# Designing a minibinder against ribosome-binding factor A

Target, ribosome-binding factor A from Gammaproteobacteria: MAREFSRSDRVAAEVQRELATTIQMEFRNPKLGFITVNTVRVSRDLDVAKVYVGVMNADESQIEESLKILNKSAPWLRHALSGRVRMRRVPELRFVFDESIERGARLTTLIENLDLPDKKDDADSD

Starting design, a 64-residue minibinder: QIKEIIRIIRELEEIKQALYEDYIKLEKEENGDEAIMTAIYLAIQRIVFTMVELFKELEELLSQ

The predicted pose of the binder on its target:
Amino acid sequence: MAREFSRSDRVAAEVQRELATTIQMEFRNPKLGFITVNTVRVSRDLDVAKVYVGVMNADESQIEESLKILNKSAPWLRHALSGRVRMRRVPELRFVFDESIERGARLTTLIENLDLPDKKDDADSD
Amino acid sequence: QIKEIIRIIRELEEIKQALYEDYIKLEKEENGDEAIMTAIYLAIQRIVFTMVELFKELEELLSQ
Repeated sequence: MAREFSRSDRVAAEVQRELATTIQMEFRNPKLGFITVNTVRVSRDLDVAKVYVGVMNADESQIEESLKILNKSAPWLRHALSGRVRMRRVPELRFVFDESIERGARLTTLIENLDLPDKKDDADSD
Repeated sequence: QIKEIIRIIRELEEIKQALYEDYIKLEKEENGDEAIMTAIYLAIQRIVFTMVELFKELEELLSQ
């Protein structure tokens, strides 16, 4: 039976949903910033999950420290995650910083600073 | 379109920041309700997910 979506997409979605809860409820490290799990991408062989994270209200030093903590603890987080998901084999977790939120915020501000009177886009009668 | 996406992004950012501040206040309280904190945390996660999708849409519109 052909599948509508790849299995890696389904695994990625479940990891994304359950990993945030796992971090919040089970992982305690006072140096860890407030982690958001933004996107998860799982390899085609389902062996590795690349986890794109954000760190709320953090400078570069705090981001770097949080990523170091997460990657050092990845095997523990994988084990904790396995108790929450319905898959038999949980991918290896690799955490990277998700720059898309900062890039998007910068882009939004740039557009607002340039978006003075438009070309009168209110001419919307068709 | 672009203006509407930006307006939504700004509203989501305001909500996200307010929720974050509420979370931090509860975290500092010795008897903060962990169920409420978890609910706030998960709401922030959904807001961030939505913002990521909106930024992708914005970038696509600007690249046309």

The site spans a target helix carrying A20 and Q24, a strand that includes I35 to N38, the loop residues F34, M56 and N57, and a helical stretch from S100 to E112. Two binder helices cover this surface.

All structures and binding effects here are model predictions, so experiments might tell a different story. Each candidate makes one mutation in the parent, the best design so far.

## 1. F55Y

Problem: Binder F55, on helix 2, rests against target I101, G104 and A105. What does adding a hydroxyl with F55Y do?

Solution: The mutation is predicted to be tolerated, with no gain, so the parent stays. Y55 meets the same three residues, which suggests that the hydroxyl adds little on this nonpolar patch.

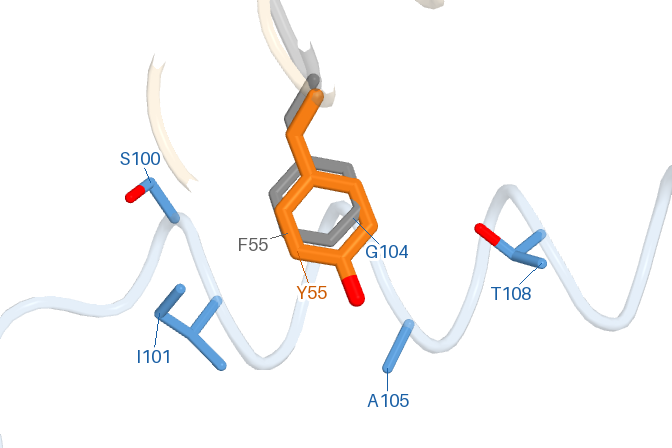
F55Y, with the old side chain in gray, the new one in orange, and target S100, I101, G104, A105 and T108 in blue. Throughout, dashed lines are the polar contacts of just the one model drawn; the description keeps to bonds found in a majority of the models.

## 2. F49W

Problem: On helix 2, binder F49 only grazes target Q16 and N38. How does the larger ring of F49W fare?

Solution: Predicted affinity rises, and this candidate becomes the parent. W49 lies against target Q16, R17 and N38 and hydrogen-bonds to the V37 backbone. Elsewhere, binder I2 gains contact with target I111, while binder Q45 settles against V37 and loses its hydrogen bond to the I35 backbone. The indole probably helps by offering both more surface and an NH donor, which phenylalanine lacks.

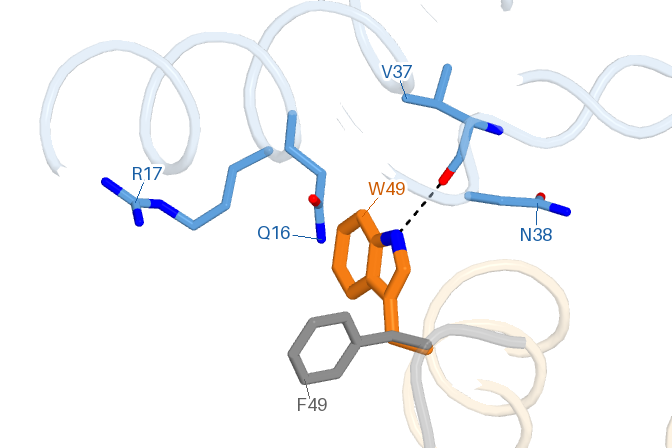
F49W beside target Q16, R17, V37 and N38.

## 3. I2L

Problem: Binder I2, at the start of helix 1, now touches target I111. Does moving its branch point with I2L matter?

Solution: The calculation has no clear preference, and I2 is kept. L2 makes no lasting contact with the target, so the contact at this end of the helix seems to contribute little.

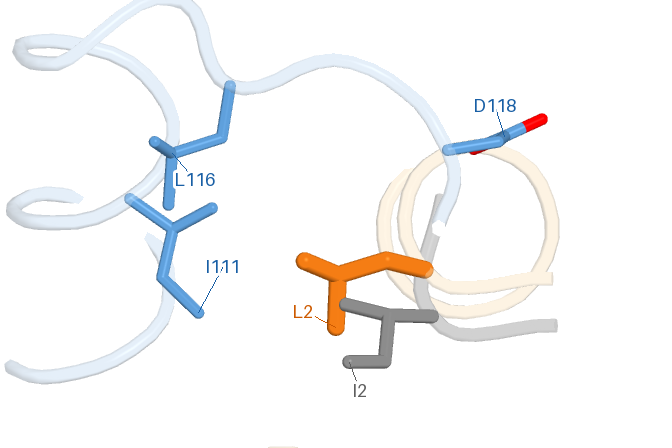
I2L with target I111, L116 and D118.

## 4. V48L

Problem: Binder V48, on helix 2, sits against T36 and N38 of the target strand. What follows when V48L lengthens it?

Solution: The modelled interface deteriorates, and the parent keeps valine. L48 still meets T36 but loses N38. Binder Q45 also loses its packing against target V37, as does binder V52 against target I101. Leucine may be too long for this spot, holding the neighboring parts of the helix away from the target.

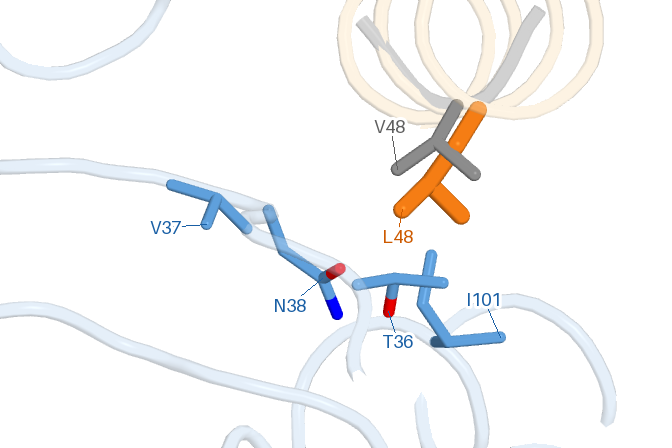
V48L near target T36, V37, N38 and I101.

## 5. I44W

Problem: Binder I44, on helix 2, leans on target F34. What happens when I44W offers that ring an aromatic partner?

Solution: Predicted affinity falls sharply, and the mutation is dropped. W44 reaches target T36 and M56 as well as F34, but binder K16 loses M56 and binder V48 loses N38. The bulky indole probably crowds its neighbors. A side chain can gain contacts of its own at a cost to the whole interface.

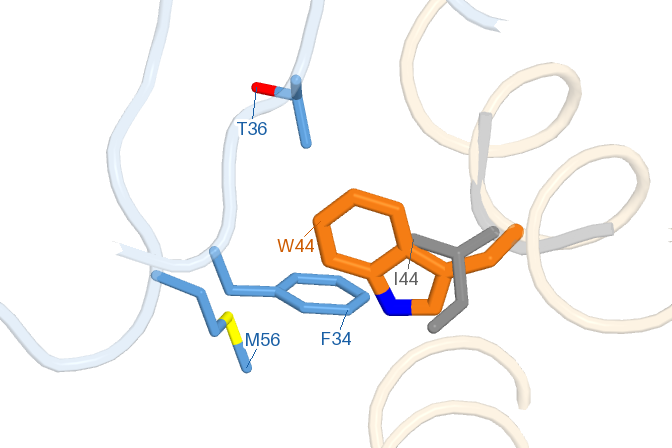
I44W with target F34, T36 and M56.

## 6. R10Y

Problem: On helix 1, binder R10 touches target T108, hydrogen-bonds to T109 and forms a salt bridge with E112. What is the effect of R10Y?

Solution: Predicted affinity holds about level, and the parent stays. Y10 trades those interactions for packing against E112, while binder Q17 gains a hydrogen bond to target N57. The gains may offset the losses, or the arginine's polar contacts may be worth little in competition with water.

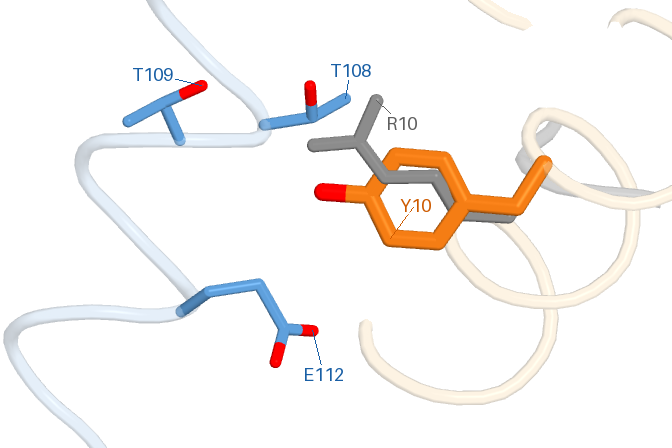
R10Y beside target T108, T109 and E112.

## 7. I44V

Problem: Binder I44 contacts target F34. How does the design respond when I44V shortens it by one carbon?

Solution: Valine is predicted to be tolerated, though it is not carried forward. V44 still reaches F34. Set beside the tryptophan result, this suggests that a compact, branched side chain supplies what the position needs.

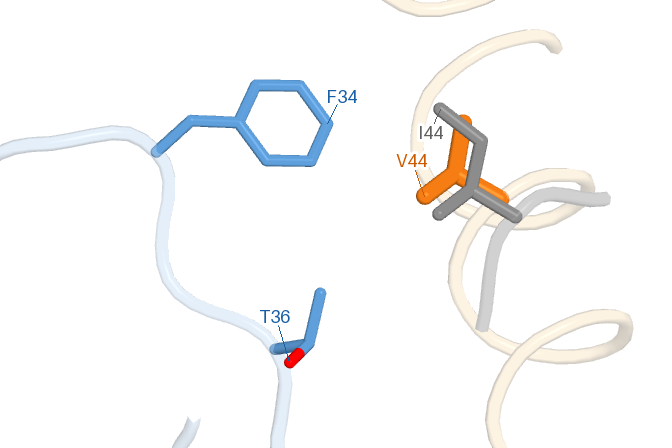
I44V with target F34 and T36.

## 8. E59Q

Problem: Binder E59, late in helix 2, forms a salt bridge with target R103. What does removing the charge with E59Q do?

Solution: By the model, this candidate is about as likely to bind as the parent, which is retained. Q59 loses the salt bridge and just brushes target L107, and binder I2 slips off target I111. The charge pair appears dispensable, perhaps because its attraction barely repays the cost of shedding water.

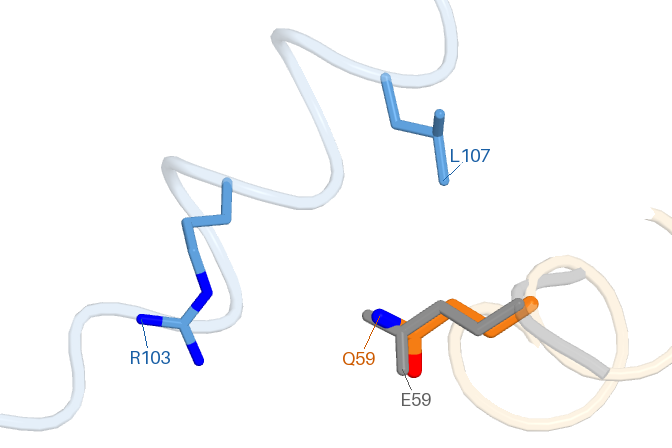
E59Q near target R103 and L107.

## 9. Q45N

Problem: Binder Q45, on helix 2, lies against target A20, T36 and V37 and hydrogen-bonds to the V37 backbone. How does the shorter amide of Q45N compare?

Solution: The modelled interface is about as good as before, and Q45 stays. N45 keeps the T36 contact and the backbone hydrogen bond but gives up packing with A20 and V37. Binder L42 now meets A20, and binder Y41 rests on target I35, so neighbors may make up the difference.

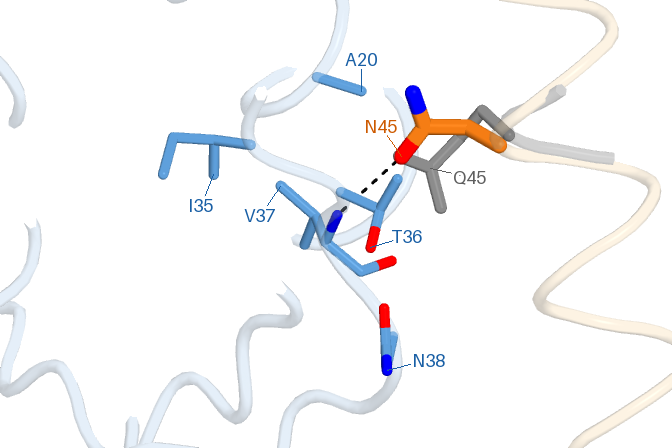
Q45N with target A20 and strand residues I35 to N38.

## 10. K3R

Problem: In the parent, binder K3 on helix 1 makes only glancing contact with target D115. What comes of K3R?

Solution: Predicted affinity is essentially unchanged, so lysine remains. R3 forms a salt bridge with D115, while binder Y23 loses its packing against target Q24. The two changes may cancel, or a charge pair at the rim of the site may simply count for little.

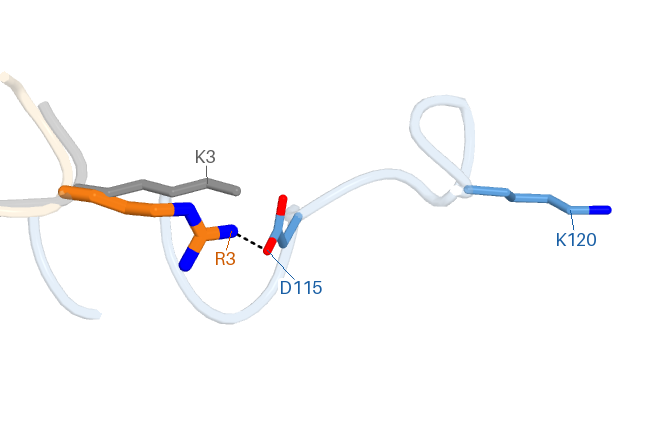
K3R beside target D115 and K120.

## 11. F55V

Problem: Binder F55 covers target I101, G104 and A105. What happens when F55V replaces the ring with a small branched group?

Solution: The mutation is favored by the calculation, and the new parent carries both F49W and F55V. V55 touches only G104, while binder M51 gains contact with target I101. Glycine has no side chain, so another helix can approach it closely. Valine plausibly allows a snugger fit here than either phenylalanine or tyrosine.

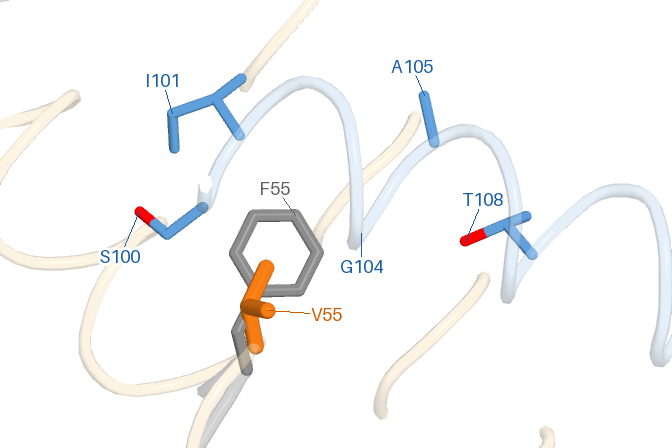
F55V with target S100, I101, G104, A105 and T108.

## 12. E34R

Problem: Binder E34, on helix 2, has no consistent contact with the target. Does reversing its charge with E34R change anything?

Solution: The reversal is predicted to be tolerated without benefit, and the parent stands. R34 finds no stable partner either, which probably explains the result. Binder K56 no longer sits close to the like-charged target R41, but that brings no evident gain.

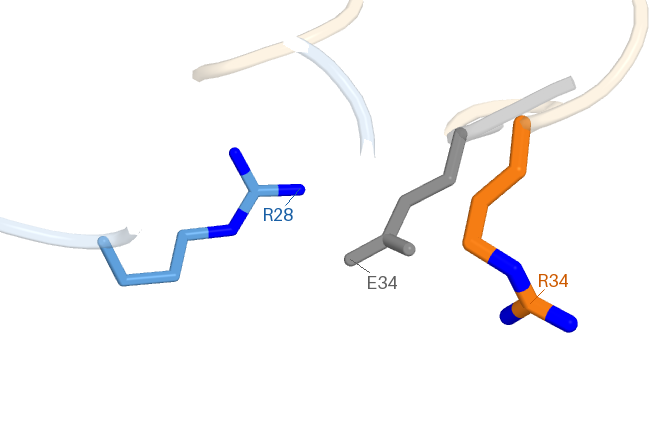
E34R with target R28.

## 13. I44V

Problem: Binder I44 still rests on target F34. How does I44V fare in a parent that now has V55?

Solution: Once again predicted affinity scarcely moves, and isoleucine is kept. V44 preserves the F34 contact. The extra carbon of isoleucine seems unimportant with either residue at position 55.

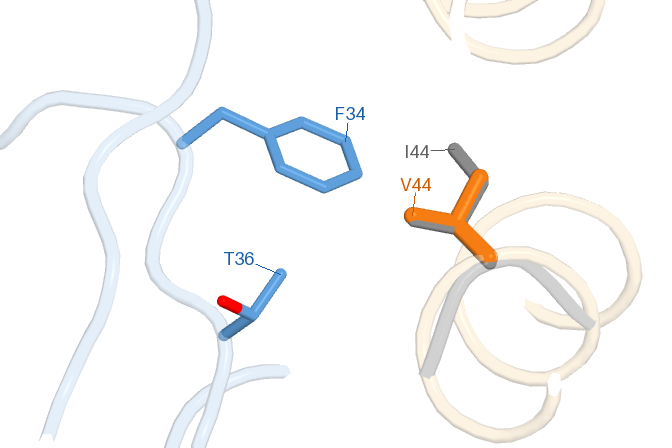
I44V beside target F34 and T36.

## 14. Q45L

Problem: Binder Q45 touches target A20, T36 and V37, and its amide bonds to the V37 backbone. What does the nonpolar replacement Q45L do?

Solution: The calculation rates the two about equally, so glutamine stays. L45 keeps A20 and T36 but loses both interactions with V37, while binder Y41 gains a hydrogen bond to the target A20 backbone. Glutamine, asparagine and leucine all touch T36, so filling this space may matter more than any one hydrogen bond.

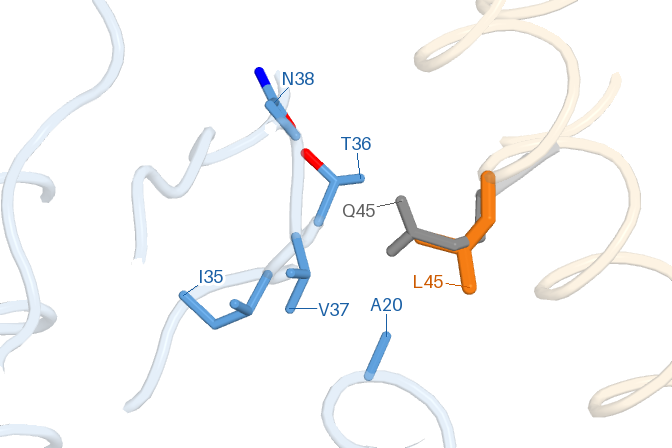
Q45L near target A20, I35, T36, V37 and N38.

## 15. Y20F

Problem: Binder Y20, on helix 1, nestles against target loop residues F34, M56 and N57. What is the effect of deleting its hydroxyl with Y20F?

Solution: The modelled interface neither improves nor deteriorates appreciably, and the parent is unchanged. F20 retains all three contacts, implying that the ring does the work. Elsewhere, binder K56 is no longer close to target R41.

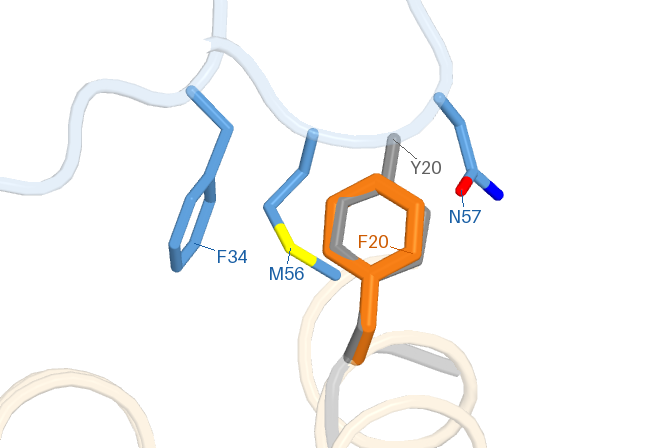
Y20F with target F34, M56 and N57.

## 16. K56Y

Problem: Binder K56, on helix 2, lies near target R41, and both are positively charged. How does K56Y affect the design?

Solution: This candidate is about as likely to bind, by the model, and is not adopted. Y56 removes the like-charge pairing but only skims target T39, R41, S100 and R103. The repulsion is probably mild, since both long side chains can move, and tyrosine finds no firm seat.

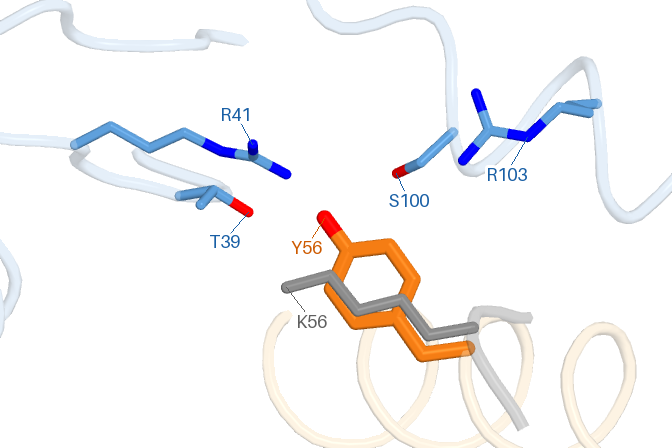
K56Y among target T39, R41, S100 and R103.

## 17. I2M

Problem: Binder I2 contacts target I111. What does the longer, more flexible side chain of I2M bring?

Solution: Predicted affinity stays about the same, and I2 remains. M2 makes only faint contact with I111. As with leucine, loosening this contact has little effect, which suggests a peripheral role.

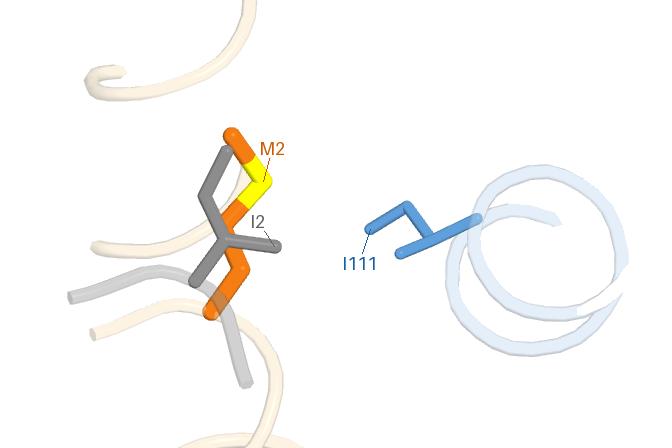
I2M beside target I111.

## The final design and what this target wants

The best design overall carries F49W and F55V: QIKEIIRIIRELEEIKQALYEDYIKLEKEENGDEAIMTAIYLAIQRIVWTMVELVKELEELLSQ

It is strongly favored over the starting design by the calculation, and its interface is predicted with confidence.

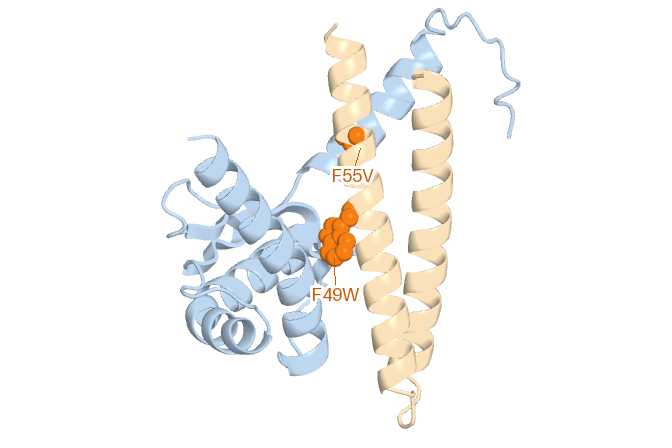
The final complex, with the target in pale blue, the binder in pale orange, and the side chains changed by F49W and F55V as orange spheres.

The predictions favor a binder whose helix 2 fits closely along the target strand, with side-chain size matched to each position. Binder position 49 suits tryptophan, which spreads over target Q16, R17 and N38 and bonds to the V37 backbone. Position 55, facing target G104, does better with valine than with an aromatic ring. Positions 44 and 48 suit compact branched residues: isoleucine or valine against target F34, and valine against T36 and N38. Position 45 accepts glutamine, asparagine or leucine, and position 20 accepts tyrosine or phenylalanine against the target loops.

In the model, binder Y41 also bonds to the target I35 backbone, and binder I6, L58 and L62 gather around target I111, though no candidate tests these positions.

The predictions argue against extra bulk at binder position 48 and especially at 44. Single changes to the charged positions and to position 2 make little computed difference, so the fit of side chains near the target strand and G104 deserves attention first.